Scientist: The target is the group 1 truncated hemoglobin from Pigmentibacter: MSNTLYSKYGGFDAIQQVVSLFYKKVLASDNLYRFFENTDMTRLIEHQTQFFSTALGGPQGYDVKKIKAAHQNLKINEADFSEVVKLLKETLEEVKIEGNDINSILTAIGGFKNDIVTA

The starting minibinder is: PESFFDAFLELAKKSGNPVVRFVLMLLSYPLFFMSYNALKQEGDEEEAEELEEEFEEFEEEFIEIVNQ

In silico complex, binder last:
Amino acid sequence: MSNTLYSKYGGFDAIQQVVSLFYKKVLASDNLYRFFENTDMTRLIEHQTQFFSTALGGPQGYDVKKIKAAHQNLKINEADFSEVVKLLKETLEEVKIEGNDINSILTAIGGFKNDIVTA
Amino acid sequence: PESFFDAFLELAKKSGNPVVRFVLMLLSYPLFFMSYNALKQEGDEEEAEELEEEFEEFEEEFIEIVNQ
């Protein structure tokens, strides 16, 4: 029996709503919006939604460009990471993701925070 | 000693849990763009371009892992 969030929470339109709601909160954050001031947010949301749809087995194709690159550490400090996680949690609650699924998400995030925060 | 891209790919490989994979996909874009834009603001254009290339490779590999 499938346990995918894609099939559980309803396909491309639901994914797009989650992504759009999340970035609405990010752009309203005094701490985070500065990272996106010169970003075409409509295009970002479309690309991330397409990535989701393709990765979760949806009907949407994804256009991938391939170039090899060196590994880099992110320039993300703990406060910015914590704010992103907070807004993610709020987004999931607002779109009615079950509390058990939210708890699983937060546990997974806690397990790799130190691998992400490098600044 | 790995990038966050490598950490995300390792977790996606080890976890068959779709909740974890959903979280990784949702987080990957803001984390990338925050770093990319910070590098661009600091004038680190070559580093930003390299990060973008790693992100594109990450997306391809992530899709490959979750569709096996």
């Amino acid at each position: 029996m499938s346990n995918t969030l894609y099939s559980k929470y309803g396909g491309f339109d639901a994914i797009q709503q989650v992504v759009s709601l999340f970035y609405k909160k990010v752009l309203a954050s005094d701490n985070l919006y500065r990272f996106f001031e010169n970003t075409d947010m409509t295009r970002l949301i479309e690309h991330q939604t397409q990535f989701f749809s393709t990765a979760l087995g949806g009907p949407q194709g994804y256009d991938v460009k391939k170039i090899k690159a060196a590994h880099q550490n992110l320039k993300i400090n703990e406060a910015d990471f914590s704010e992103v996680v907070k807004l993610l949690k709020e987004t999931l609650e607002e779109v009615k993701i079950e509390g058990n699924d939210i708890n699983s998400i937060l546990t997974a995030i806690g397990g790799f925070k130190n691998d992400i925060v490098t600044a | 000693p790995e990038s966050f891209f490598d950490a995300f790919l390792e977790l996606a490989k080890k976890s068959g849990n779709p909740v974890v994979r959903f979280v990784l996909m949702l987080l990957s874009y803001p984390l990338f763009f925050m770093s990319y834009n910070a590098l661009k603001q600091e004038g680190d254009e070559e580093e930003a371009e390299e990060l973008e290339e790693e992100f594109e490779e990450f997306e391809e590999e992530f899709i490959e892992i979750v569709n096996q």

Colleague: All structures and binding outcomes here are computed predictions, not measurements.

Scientist: What does Ser3Gln + Val23Tyr + Phe62Leu do to the binder?

Colleague: Predicted binding is about the same, so the starting design remains the baseline. The larger Tyr23 keeps target Ile105 and trades Ile109 for Leu92 and Ile97, while Leu62 loses target Phe51. Gains and losses may cancel.

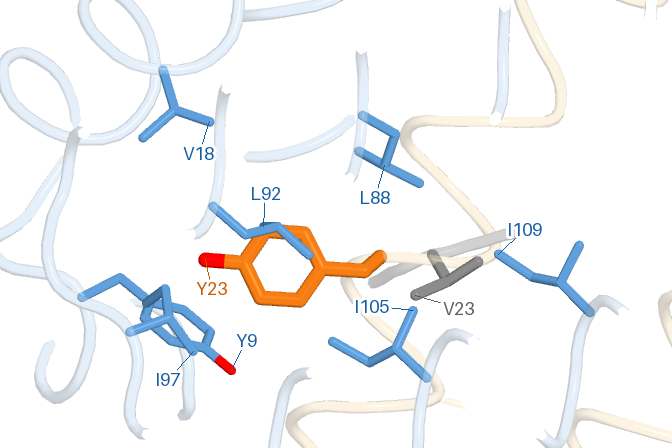
Val23Tyr, with the old side chain gray, the new orange, and target residues including Leu92, Ile97 and Ile105 blue. Throughout, dashed lines are the polar contacts of just the one model drawn; the text follows the consensus of the predictions, so the two can differ.

Scientist: And Glu42Gln + Asp44Ser + Glu59Asp?

Colleague: That is a predicted loss. It removes both acids paired with target Lys75 and shortens the side chain hydrogen-bonded to target Tyr62. The mutant cannot be placed reliably, leaving the cause uncertain.

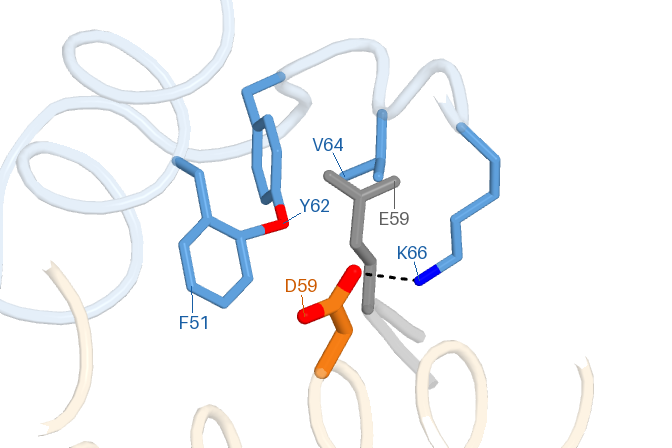
Glu59Asp with target Phe51 and Tyr62.

Scientist: What about Asp6Ile + Leu27Glu + Glu47Gln?

Colleague: It is computed to be unfavorable, again without a dependable structure. Binder Leu27 sits against target Leu88, Ile109 and Phe112, where burying a charge is probably costly.

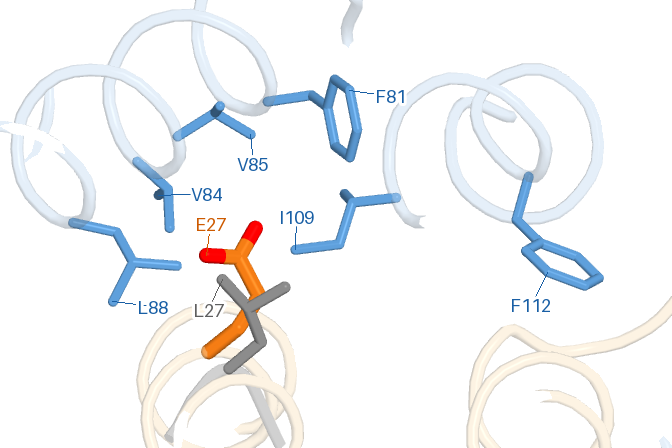
Leu27Glu with target Leu88, Ile109 and Phe112.

Scientist: Phe4Arg + Phe22Lys + Leu26Asn?

Colleague: This mutant is predicted to impair binding. Its geometry is uncertain, but charged or polar groups replace side chains covering target Leu74, Phe52 and Leu88, plausibly sacrificing hydrophobic packing.

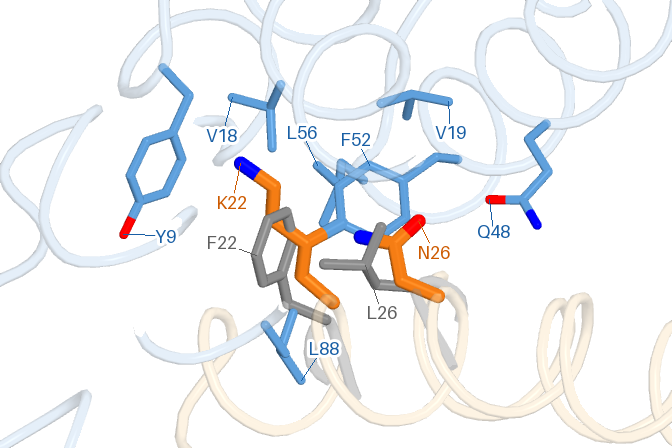
Leu26Asn and Phe22Lys with target Gln48, Phe52 and Leu88.

Scientist: How does Ala7Ser + Phe8Leu + Pro18Glu fare?

Colleague: It scores about level and is not kept. Ser7 hydrogen-bonds to target Asp115 and Glu18 to the backbone of target Leu5, perhaps offsetting the smaller Leu8's loss of target Ile116.

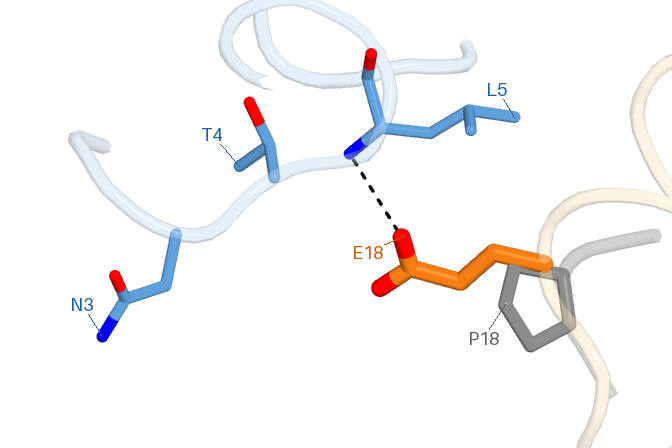
Pro18Glu with target Thr4 and Leu5.

Scientist: Leu31Gln + Glu50Asp + Glu54Phe?

Colleague: It is inferior by the score, with no trustworthy placement. Gln31 may suit the nonpolar target patch of Ile76, Phe81 and Ile116 poorly, and Phe54 cannot reproduce glutamate's hydrogen bonds to the target backbone.

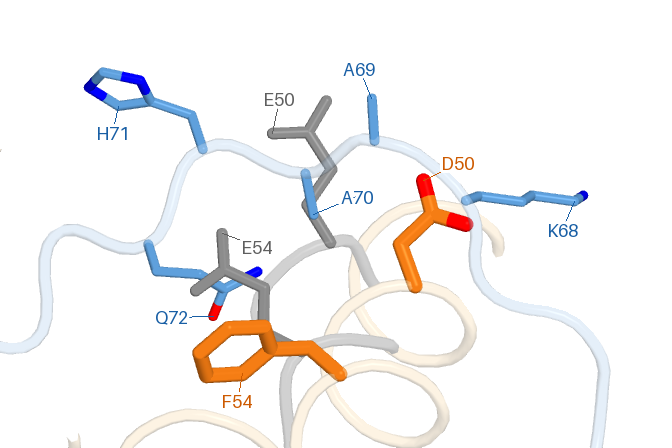
Glu54Phe and Glu50Asp with target His71 and Gln72.

Scientist: What comes of Phe8Tyr + Phe33Trp + Glu50Tyr?

Colleague: Little predicted change, so the baseline stands. Trp33 retains target Phe36 and Leu44 but loses Thr39, and Tyr50 only grazes target Gln72. Extra bulk apparently adds little.

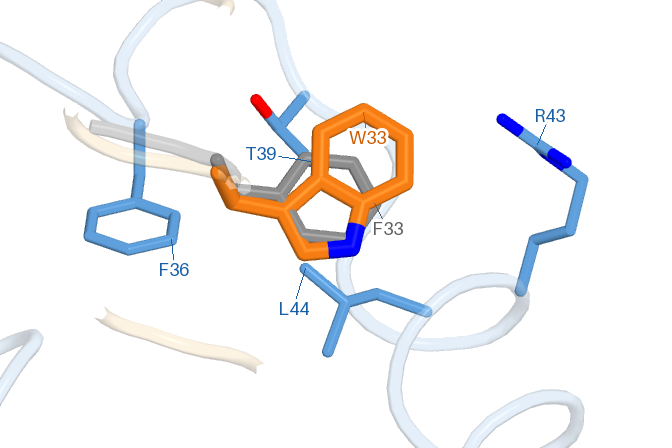
Phe33Trp with target Phe36, Thr39 and Leu44.

Scientist: Phe22Ile + Glu42Lys + Glu54Asp?

Colleague: The prediction is essentially a tie, and nothing carries forward. Ile22 still meets target Phe52, while Asp54 loses its hydrogen bonds. Both salt bridges to target Lys75 vanish, suggesting they are dispensable.

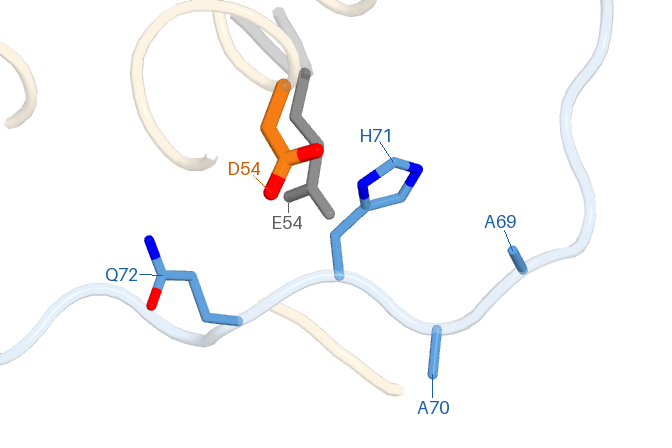
Glu54Asp with target Ala70, His71 and Gln72.

Scientist: And Asp6Glu + Tyr29Gln + Phe33Val?

Colleague: This is a predicted gain and becomes the baseline. On the binder's second helix, Gln29 replaces aromatic packing with hydrogen bonds to target Tyr23, Gln48 and the Leu44 backbone. Val33 retains target Phe36 and Leu44, while Glu6 loses target His71. An amide may suit this partly polar pocket, though no substitution is isolated.

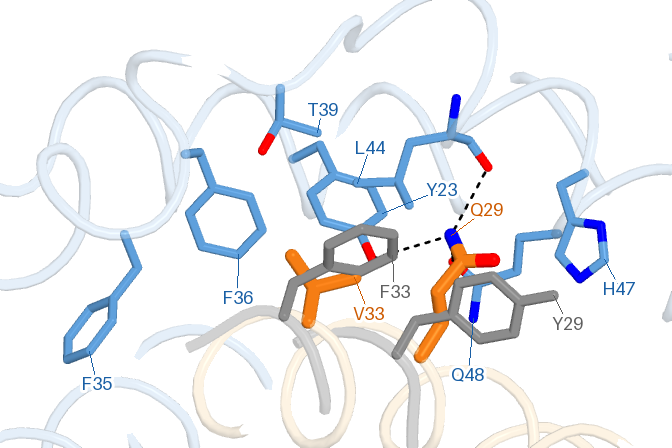
Tyr29Gln and Phe33Val with target Tyr23, Phe36, Leu44 and Gln48.

Scientist: Ala7Ser + Val33Ile + Ala38Asp?

Colleague: Modelled binding hardly moves, and the baseline stays. Ile33 touches the same residues as valine. Ser7 bonds to target Asp115 and Asp38 meets target Phe35, but binder Gln29 and Asn37 lose hydrogen bonds, possibly balancing those gains.

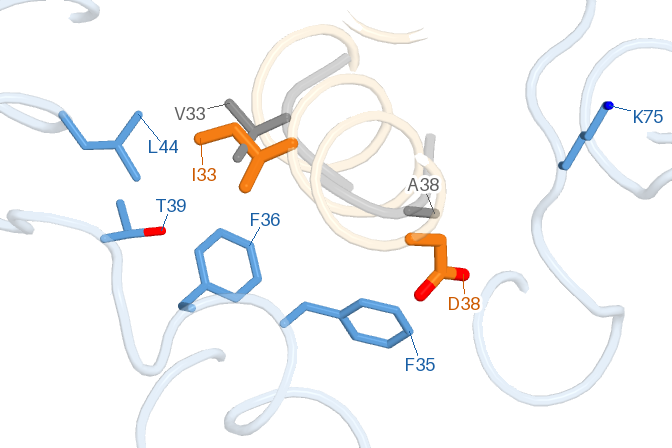
Val33Ile and Ala38Asp with target Phe35, Phe36 and Leu44.

Scientist: How about Phe8Leu + Glu54Tyr + Ile63Met?

Colleague: It is computed to be roughly neutral and is set aside. The longer Met63 adds target Tyr62, whereas Leu8 loses target Phe112 and Tyr54 exchanges hydrogen bonds for packing against target Gln72.

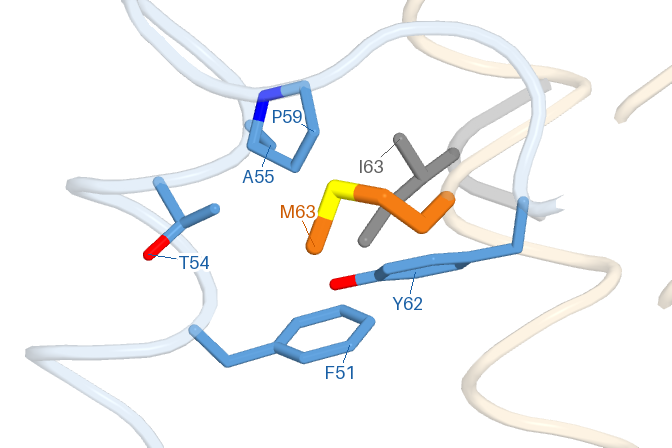
Ile63Met with target Phe51, Ala55 and Tyr62.

Scientist: Phe8Tyr + Ser35Val + Glu57Asn?

Colleague: The modelled interface deteriorates. Val35 lacks the hydroxyl that bonds to the backbone of target Lys75, and Asn57 loses target Ile67. Either may matter more than Tyr8, which gains target Ile116 and appears in an earlier neutral mutant.

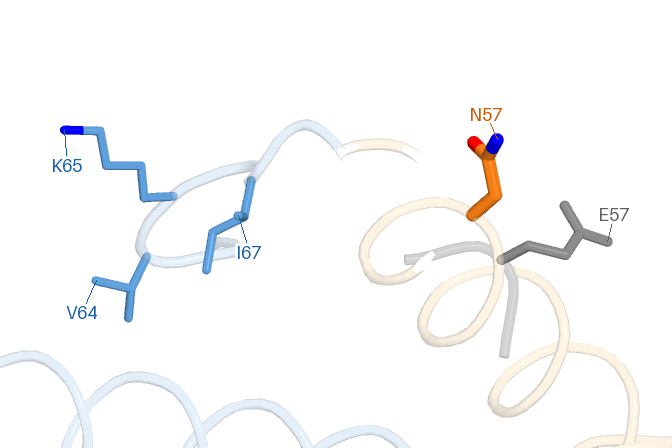
Glu57Asn with target Val64, Lys65 and Ile67.

Scientist: What happens with Ala7Lys + Val20Glu + Pro30Ala?

Colleague: It is predicted to improve binding greatly and becomes the baseline. Where alanine has no stable contact, Lys7 lies against target Phe112 and forms a salt bridge with Asp115. Glu20 reaches target Ile105. Ala30 keeps target Phe22, and removing proline may regularize the helix. Credit cannot be divided, and the gain comes despite Gln29 losing hydrogen bonds.

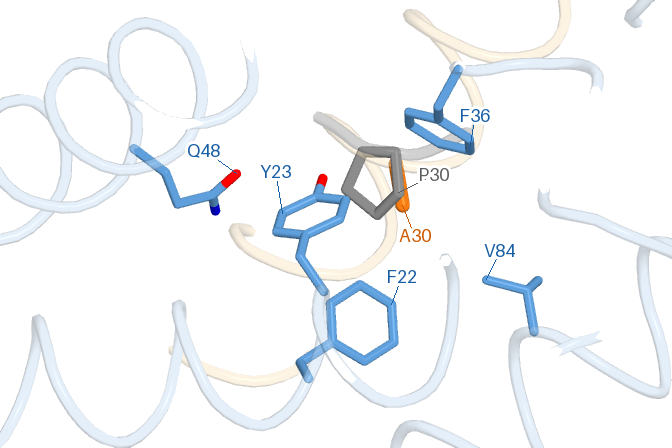
Pro30Ala with target Phe22 and Tyr23.

Scientist: Glu20Val + Phe62Tyr + Glu64Lys?

Colleague: Superior by the score, this takes over as baseline. The restored Val20 still touches target Ile105, plausibly a better match than an acid, and Tyr62 keeps target Phe51. Lys64 trades target Tyr62 for Gly61 and approaches the like-charged target Lys65, so the contacts do not clearly explain the gain.

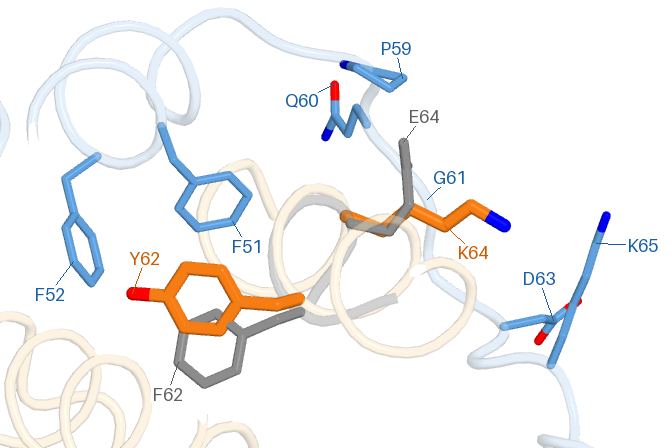
Glu64Lys and Phe62Tyr with target Phe51, Gly61 and Lys65.

Scientist: And Lys13Glu + Val19Ile + Glu61Lys?

Colleague: A predicted loss. Ile19 shifts from target Tyr9 and Asp101 to Ile97. Lys61 loses the hydrogen bond to target Lys65's backbone, and positive charge here may suit that lysine-rich loop poorly.

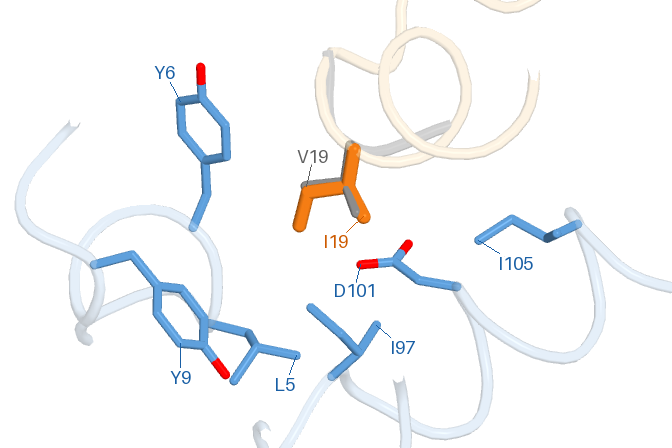
Val19Ile with target Tyr9, Ile97 and Asp101.

Scientist: Phe8Tyr + Asn17Asp + Gln68Ser?

Colleague: Together they are computed to be unfavorable. Asp17 turns a hydrogen bond with target Asp101 into likely repulsion. The shorter Ser68 loses its bond to target Gly61's backbone, and Tyr8 loses target Ile116.

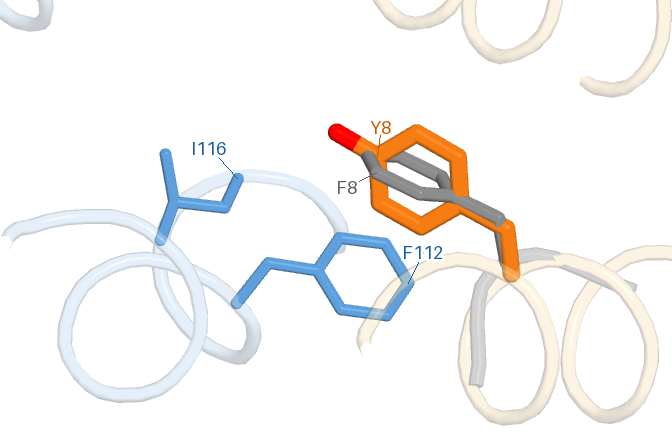
Phe8Tyr with target Phe112 and Ile116.

Scientist: What about Phe8Met + Tyr62Phe + Lys64Glu?

Colleague: It is predicted to impair binding. Met8 loses target Ile116, Phe62 retains target Phe51, and Glu64 finds no lasting partner. Leucine is tolerated at position 8 earlier, so the two reversions may contribute.

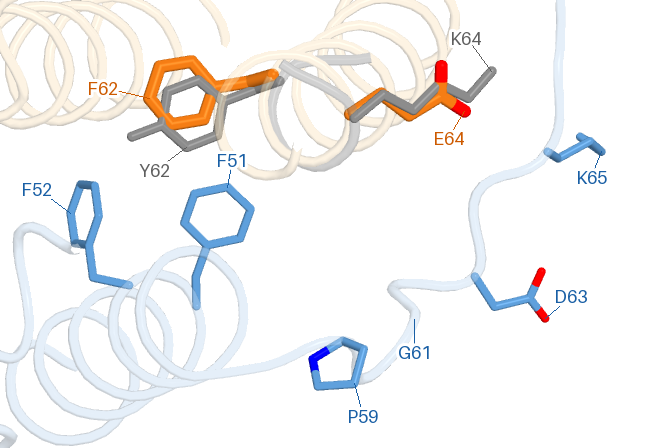
Lys64Glu and Tyr62Phe with target Phe51, Gly61 and Lys65.

Scientist: Which design is best overall?

Colleague: The one carrying Asp6Glu + Ala7Lys + Tyr29Gln + Pro30Ala + Phe33Val + Phe62Tyr + Glu64Lys, with a confidently modelled interface and a large predicted gain over the start: PESFFEKFLELAKKSGNPVVRFVLMLLSQALFVMSYNALKQEGDEEEAEELEEEFEEFEEEYIKIVNQ

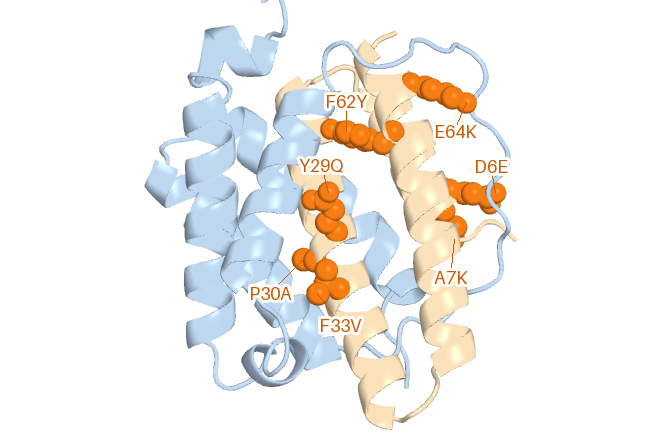
The final complex, with the target pale blue, the binder pale orange and substituted side chains as orange spheres.

Scientist: So what does this target want from a binder?

Colleague: The predictions favor a hydrophobic face on the second helix, with binder Phe22, Val23, Leu26, Leu27, Leu31 and Met34 covering target residues such as Phe52, Leu88, Ile109 and Ile76. Alongside it they favor polar Gln29, small Ala30 and compact Val33. On the first helix, Lys7 pairs with target Asp115 and Phe8 covers target Phe112. On the third, Tyr62 and Ile63 meet target Phe51. Binder Asn17, Ser35 and Glu61 supply hydrogen bonds.

The predictions argue against charged or polar replacements in the hydrophobic face, an acid beside target Asp101, and stripping those hydrogen bonds, while the salt bridges to target Lys75 seem optional. Because substitutions come in groups, each single-position preference remains an inference.